Changing a nanobody against a Streptomyces protein

The target is a putative restriction endonuclease domain-containing protein from Streptomyces.

Target sequence: MTATGVTVGGHLRHARARSRPMSAQPVESSRPTVTYQQLRELAEEFEAVAENRDHVARADITNQEITVHMMSPSKKHGRIVVMIARQIENQDETAFTSAECRVDHPGLGMCRTADLLVMEQEAYEREADDDFAVFAPDASVAFEVVSPSNPSNDHVTKLRDYPRMGIPVYVIVDPRDGTITVHSGPDTSAGEPSYADTPRRYKFGDTVEVGRWTLETDGFPRYRC

Starting nanobody, numbered sequentially along the chain: QVQLQESGGGLVQAGGSLRLSCAASGYTSSIDIMGWYRQAPGKEREFVAAIFWNDIKIYADSVKGRFTISRDNAKNTVYLQMNSLKPEDTAVYYCAALNYRRGSTFDYWGQGTQVTVSS

Backbone model:
């Protein structure tokens, strides 16, 4: 029996890794540090291996580890993403949106996936040849639309990761309770990275300000219990 | 030919711990990735954790921070330490292995071990 029929790339052909250090001083076991590029390649390949009929797999990279998020398709989740993307692009010909968009910071060894990313045209043109990810400081806005079950609290961990990665605006849309929260002012000067501005909070039905754009949210669906 | 045998499943209360083992035998020198999948009744088999030839570890988000994968290369054995177990972790857990070949999917599967977490 095979799992999903997914393909793993040729980079996995090398001999098994050794887990013991070569160094004599200090005497301890340490693993070779893999490069961020190696982590990117494995993360992308393993998404295909990990997904199944009912779930789409998306891989994140932090702290030299890959985390796979298994997401069930949801019509309401996808509808909200489309509604946001259409409104922003209709308001502003220089704004580009990308759904299910990887955003990374190679210097920090971090990669996350936004449900929707908004970029300026100039940033989009700089990123056009990198099919893997957008460099996080080039993003204008990252959106997260919270999933119905949300077992991972992914939107919460992004409150720390996104300001560290330099994403200027982060918006959490939560169809479970019909709320929208806009975070801004990334600040890494204190010990823990955060969005330093007071969050702006809205309900579905409000006109929401996100950077220079506005969103009409009266058509956003809610999840049922 | 590779054979995988899981052990360590059982019944445990929520909040408890179990340690699964998967021993590989046969032509194990060609195995580059070993890992764990699980399947609850009526659901598709889903990824849990894997460990690569270069010691990179991958976790499903639903288990990260609670489960730890490790291996003992001398014994060709992979372990899954499961802490802070929840009722939703109840499933048959399958060990899987991927041969070191281009374009391969997981080629080898164990028969599974039941894990039941009571509330």
């Amino acid at each position: 029996m095979t799992a999903t029929g997914v393909t793993v790339g040729g980079h996995l052909r090398h001999a098994r890794a050794r887990s013991r250090p070569m160094s004599a001083q200090p005497v301890e076991s340490s693993r070779p540090t893999v490069t961020y590029q190696q982590l990117r390649e494995l993360a992308e390949e393993f998404e295909a291996v990990a997904e199944n009929r009912d779930h789409v797999a998306r891989a994140d990279i932090t702290n030299q580890e890959i985390t796979v998020h298994m997401m069930s398709p949801s019509k309401k989740h996808g509808r909200i993403v489309v509604m946001i993307a259409r409104q922003i692009e209709n308001q502003d010909e220089t704004a580009f949106t990308s759904a299910e968009c990887r955003v990374d910071h190679p210097g920090l060894g971090m990669c996350r996936t936004a449900d929707l990313l908004v970029m300026e045209q100039e940033a989009y043109e700089r990123e056009a040849d990198d099919d893997f990810a957008v460099f996080a400081p080039d993003a204008s806005v990252a959106f997260e639309v919270v999933s119905p079950s949300n077992p991972s609290n992914d939107h919460v961990t992004k409150l720390r990761d996104y300001p560290r990665m330099g994403i200027p605006v982060y918006v959490i849309v939560d169809p479970r309770d019909g709320t929208i929260t806009v975070h801004s002012g990334p600040d890494t000067s204190a010990g823990e990275p955060s969005y330093a501005d007071t969050p702006r909070r809205y309900k579905f039905g409000d006109t929401v300000e996100v950077g220079r754009w506005t969103l009409e949210t009266d058509g956003f669906p809610r999840y049922r219990c | 030919q590779v054979q995988l045998q899981e052990s360590g499943g059982g019944l445990v209360q929520a909040g408890g711990s179990l340690r699964l083992s998967c021993a590989a035998s046969g032509y194990t020198s060609s195995i580059d990735i070993m890992g764990w999948y699980r399947q609850a009744p009526g659901k598709e088999r889903e990824f849990v954790a894997a460990i690569f030839w270069n010691d990179i570890k991958i976790y499903a988000d639903s288990v990260k921070g609670r489960f730890t994968i490790s291996r003992d290369n001398a014994k060709n054995t992979v372990y899954l330490q499961m802490n802070s177990l929840k009722p939703e972790d109840t499933a048959v857990y399958y060990c899987a292995a991927l041969n070191y070949r281009r374009g391969s999917t997981f080629d080898y599967w164990g028969q599974g071990t039941q894990v039941t977490v009571s509330s």

All structures and outcomes here are computed predictions, untested by experiment.

1. Q: The binder's CDR2 residue Tyr59 makes backbone hydrogen bonds with target Ile66 and Val68, while Gly103 in CDR3 has no lasting contact. With proline in place of Tyr59 and isoleucine in place of Gly103, is the complex more or less stable? A: Far less stable, by prediction. No reliable binding arrangement emerges, and the starting design remains the incumbent. Proline lacks a backbone NH and may break the strand pairing, though neither change is tested alone.

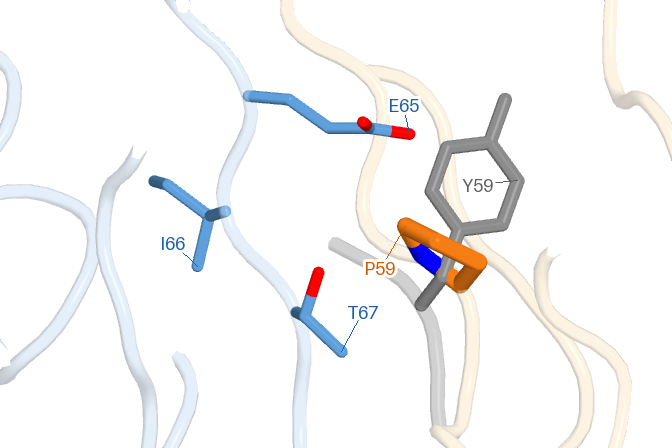
Proline (orange) in place of binder Tyr59 (gray), with target Glu65, Ile66 and Thr67 (blue). Here and below, any dashes link polar atoms that lie close in one sampled model; some don't hold up in repeat predictions, and the text doesn't count them.

2. Q: In CDR2, Ile56 rests against target Val34, Leu39 and Leu42. What do methionine in place of Ile56 and asparagine in place of the strand-pairing Tyr59 do to binding? A: They severely impair predicted binding and are dropped. This candidate cannot be placed confidently either. Losing two residues that favor extended backbones may unsettle the pairing.

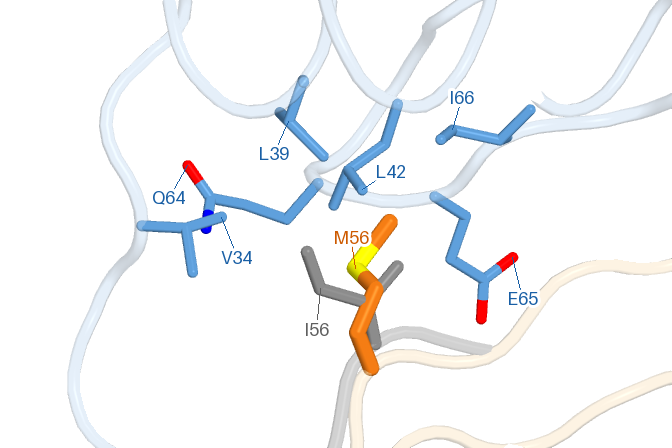
Methionine in place of Ile56, overlaid on the earlier pose, with target Val34, Leu39 and Leu42.

3. Q: Binder Ile58 contacts target Phe46 and Ile66, and CDR3's Tyr100 contacts target Leu12 and Arg13. Do leucine in place of Ile58 and threonine in place of Tyr100 enhance affinity? A: No, predicted affinity is greatly diminished, and the incumbent stays. There are no dependable contacts to interpret, but position 58 may need a beta-branched side chain, one that forks next to the backbone and suits strands.

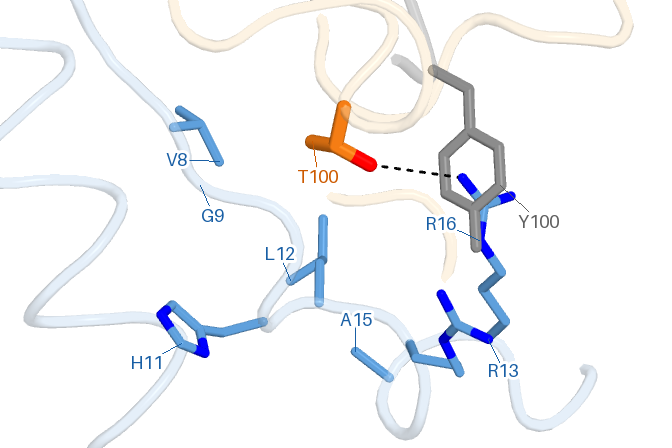
Threonine in place of Tyr100, with target Leu12 and Arg13.

4. Q: In CDR3, Thr105 grazes target Thr2 and Val6, and Phe106 lies against target Phe46 and Val49. How does a candidate with tyrosine in place of Thr105 and methionine in place of Phe106 fare? A: About equally in the prediction, so neither is kept. The tyrosine finds no steady partner, while methionine preserves both hydrophobic contacts, suggesting that an aromatic ring is optional there.

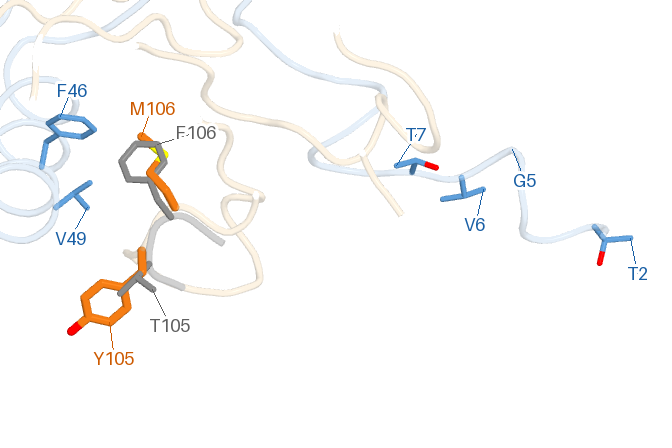
Methionine in place of Phe106 and tyrosine in place of Thr105, with target Val6, Phe46 and Val49.

5. Q: CDR2's Asn54 brushes target Ala17, Val34 and Leu42, and CDR3's Ser104 brushes target Val6, Thr7 and Val8. What's the verdict on aspartate in place of Asn54 and valine in place of Ser104? A: Favorable: stronger predicted binding, and both carry forward. The binder shifts, with Asp54 just reaching target Val34 and Val104 just reaching target Val49. Binder Asp61 loses its hydrogen bond to target Ser152, and Tyr100 leaves target Arg13. These contacts do not explain the gain.

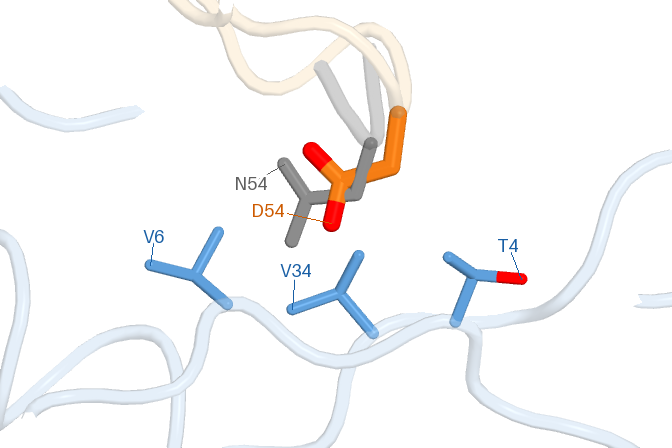
Aspartate in place of Asn54, with the old binder overlaid on the new pose and target Thr4, Val6 and Val34.

6. Q: The incumbent's Asp54 skims target Val34, and its Lys57 bonds backbone to backbone with target Ile66. With tyrosine in place of Asp54 and alanine in place of Lys57, is the complex more or less stable? A: Less stable, as modelled, so both are discarded. In a shifted pose, Tyr54 meets target Pro26 and Pro32, but Ala57 only grazes target Ile66. The lost backbone bond may outweigh the new packing.

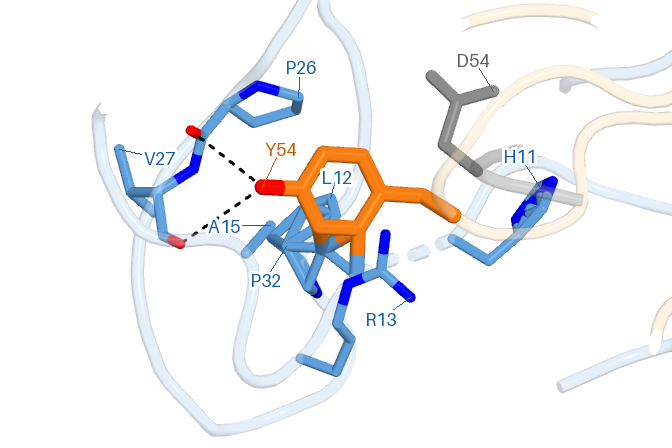
Tyrosine in place of Asp54, with target Pro26 and Pro32.

7. Q: CDR2's Trp53 has no persistent target contact in the incumbent. What does leucine in place of Trp53 do to binding? A: It leaves predicted binding essentially unchanged, and tryptophan stays. The binder moves, setting Leu53 against target Arg31 and restoring the bond from Asp61 to target Ser152. Added contacts need not mean a better design.

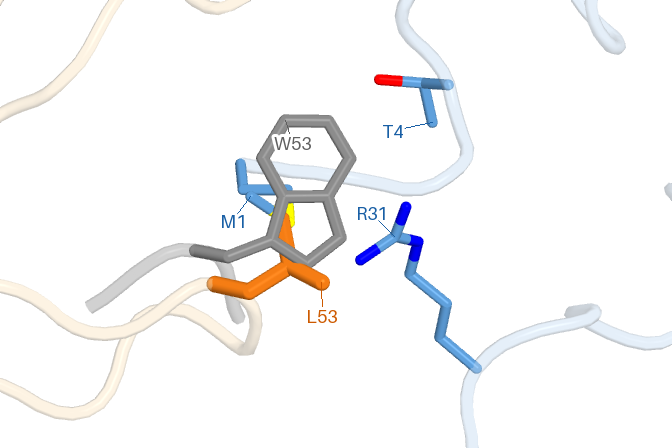
Leucine in place of Trp53, with target Met1, Thr4 and Arg31.

8. Q: CDR2's Phe52 presses against target Leu42. Does proline in place of Phe52 enhance affinity over the incumbent? A: Yes, predicted affinity is enhanced, and proline is kept. It only brushes target Leu42, but the binder resettles: Ile58 reaches that leucine, framework Arg45 gains a backbone hydrogen bond to target Asn52, and Asp61 regains target Ser152. A smaller, more rigid residue may help the surrounding surface fit.

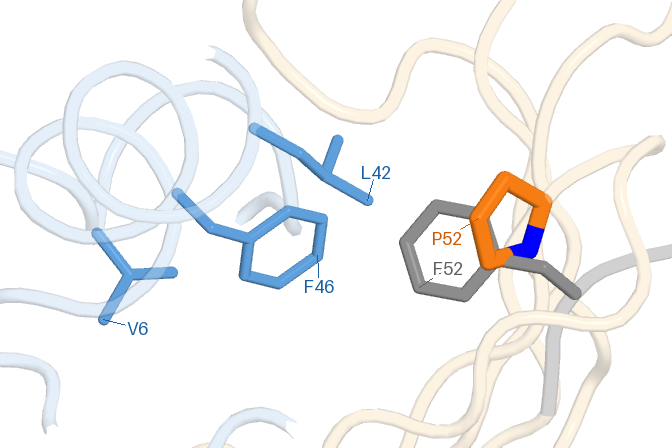
Proline in place of Phe52, with target Leu42 and Phe46.

9. Q: Binder Pro52 lightly touches target Leu42, and Lys57 pairs with the backbone of target Ile66. How does a candidate with isoleucine in place of both Pro52 and Lys57 fare? A: It fares worse in the prediction and is set aside. Ile52 contacts target Leu42 and Phe46, and Ile57 keeps the backbone bond. The shifted binder gains contacts, including a salt bridge from Lys64 to target Glu65, but Ile56 loses target Leu39 and Ile58 loses target Leu42. Poorer seating on that helix may be the cost.

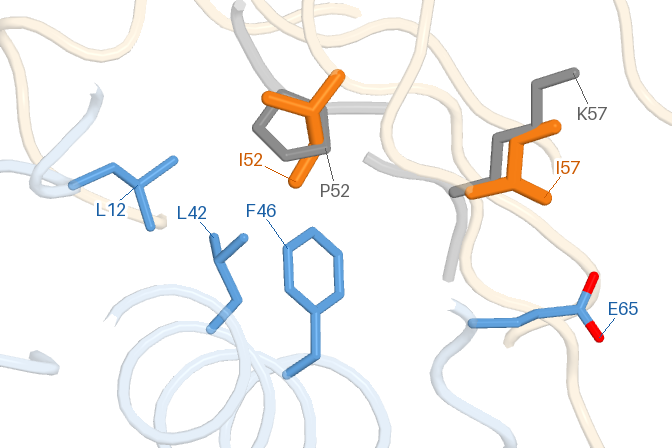
Isoleucine in place of both Lys57 and Pro52, with target Leu42, Phe46 and Glu65.

10. Q: Binder Ile58 sits among target Leu42, Phe46 and Ile66. What's the verdict on valine in place of Ile58? A: Favorable: stronger computed binding, making this the incumbent. Val58 retains target Phe46 and Ile66, and as the pose adjusts, binder Pro52 gains contact with Phe46 while binder Phe106 loses it. Valine keeps the beta branch with one carbon fewer, perhaps letting CDR2 fit more snugly.

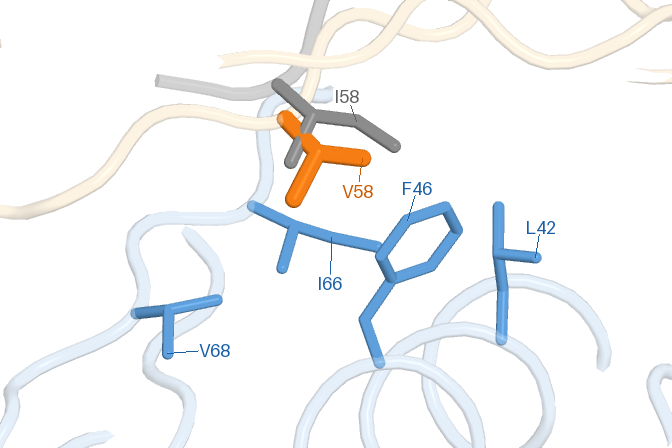
Valine in place of Ile58, with target Leu42, Phe46 and Ile66.

11. Q: CDR1's Ile33 leans on target Phe46. With valine in place of Ile33, is the complex more or less stable? A: About equally stable by prediction, so isoleucine remains. The pose shifts and the shorter side chain scarcely reaches the ring, suggesting that this contact is not decisive.

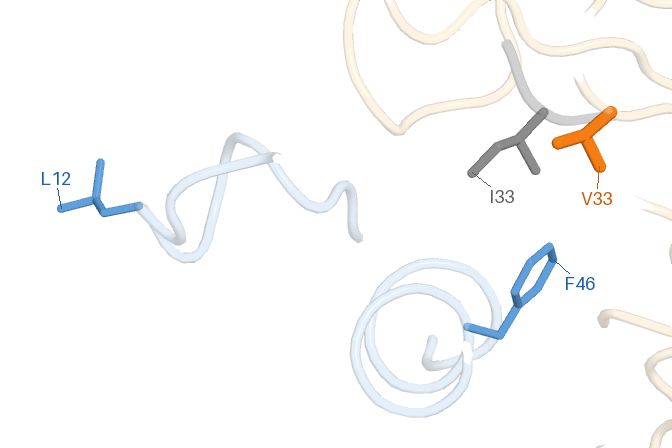
Valine in place of Ile33, with target Leu12 and Phe46.

12. Q: In CDR2, Asp55 has no regular partner, and Lys57 bonds to the backbone of target Ile66. What do glutamate in place of Asp55 and arginine in place of Lys57 do to binding? A: They leave modelled binding about the same and are not adopted. Glu55 stays unengaged, Arg57 keeps the bond, and a shift brings Trp53 onto target Leu42. Both changes preserve charge, which may explain the tie.

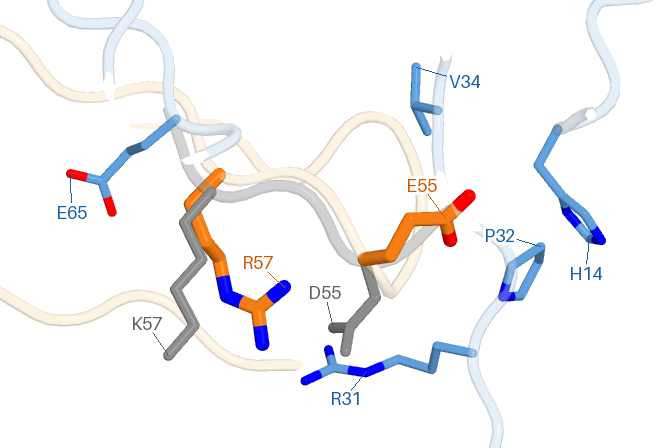
Arginine in place of Lys57 and glutamate in place of Asp55, with target Arg31, Val34 and Glu65.

13. Q: Binder Tyr100 rests on target Leu12. Does tryptophan in place of Tyr100 enhance affinity? A: No, predicted affinity is comparable, and the incumbent stands. With the binder repositioned, the larger ring lies against target Leu42 and Glu45, apparently trading one patch for another of similar value.

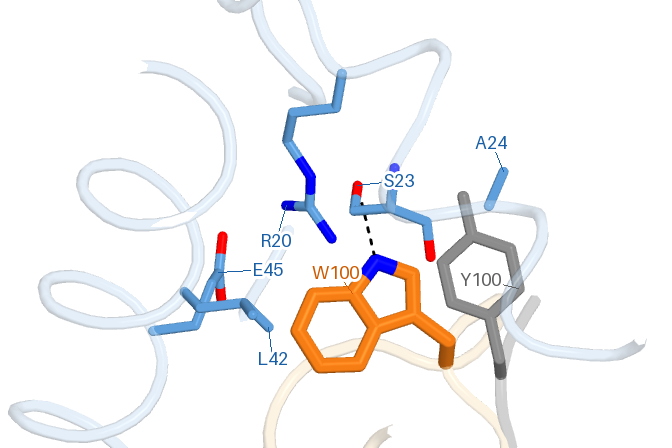
Tryptophan in place of Tyr100, with the old binder overlaid on the new pose and target Leu42 and Glu45.

14. Q: CDR3's Gly103 makes no consistent target contact. How does asparagine in place of Gly103 fare against the incumbent? A: About equally, as computed, so glycine stays. The pose shifts and Trp53 reaches target Leu42, but Asn103 finds no partner for its amide, probably explaining the lack of effect.

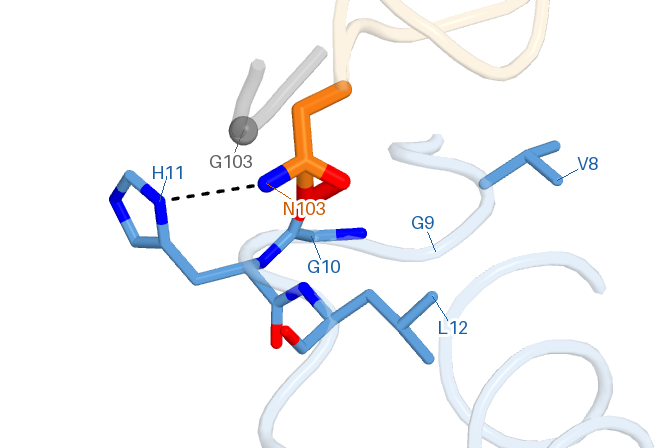
Asparagine in place of Gly103, with target Val8, His11 and Leu12.

15. Q: CDR1's Ser30 has no stable contact, while Tyr100 still lies on target Leu12. What's the verdict on glycine in place of Ser30 and aspartate in place of Tyr100? A: Favorable: stronger predicted binding, and both are kept. Gly30 remains unengaged, Asp100 merely grazes target Leu12, and Trp53 gains target Leu42. That contact also appears in tied candidates, so it is not a sufficient explanation. Aspartate might suit the target's arginine-rich N-terminal stretch, but no salt bridge appears and either change could be responsible.

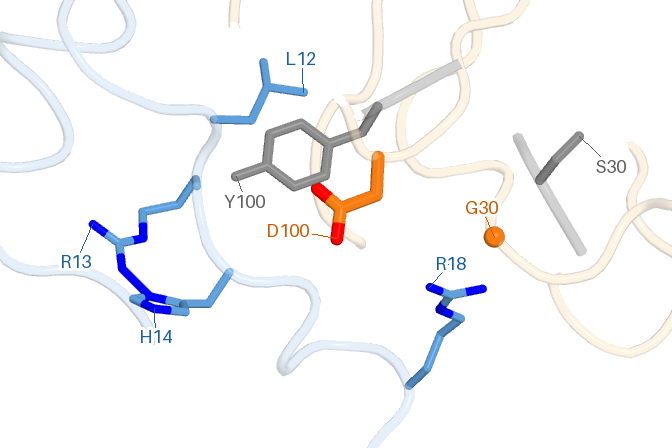
Aspartate in place of Tyr100 and glycine in place of Ser30, with target Leu12, Arg13, His14 and Arg18.

The best design overall is candidate 15, predicted to bind far better than the start. It carries Gly30, Pro52, Asp54, Val58, Asp100 and Val104.

Final sequence: QVQLQESGGGLVQAGGSLRLSCAASGYTSGIDIMGWYRQAPGKEREFVAAIPWDDIKVYADSVKGRFTISRDNAKNTVYLQMNSLKPEDTAVYYCAALNDRRGVTFDYWGQGTQVTVSS

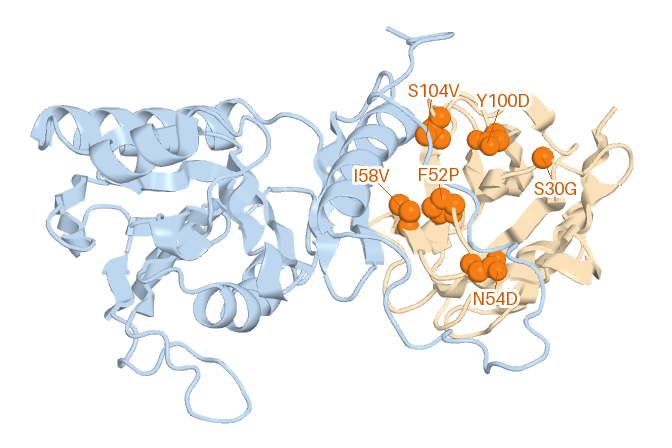
The whole final complex, with the target pale blue, the binder pale orange and side chains that differ from the start as orange spheres.

What does this target want? The predictions favor a binder that pairs with its strand: binder Lys57, Tyr59 and Asp61 supply backbone hydrogen bonds to target Ile66 and Val68. Alongside, they favor hydrophobic cover for the helical face of target Leu39, Leu42, Phe46 and Val49, supplied by binder Phe47, Ala50, Pro52, Trp53, Ile56, Val58, Val104 and Phe106. Polar framework residues complete the site, with Glu44 forming a salt bridge to target Arg53, Asp61 bonding to target His69 and Ser152, and Lys64 to target Thr67.

The clearest predicted preferences are for compact side chains, proline at binder position 52 and valine at 58, each an improvement as a single change. Aspartate at 54 with valine at 104, and glycine at 30 with aspartate at 100, are favored only as pairs. The predictions argue against proline or asparagine at 59, methionine at 56, leucine at 58, isoleucine at 52, tyrosine at 54 and removing the positive charge at 57, though each warning comes from a candidate with two changes.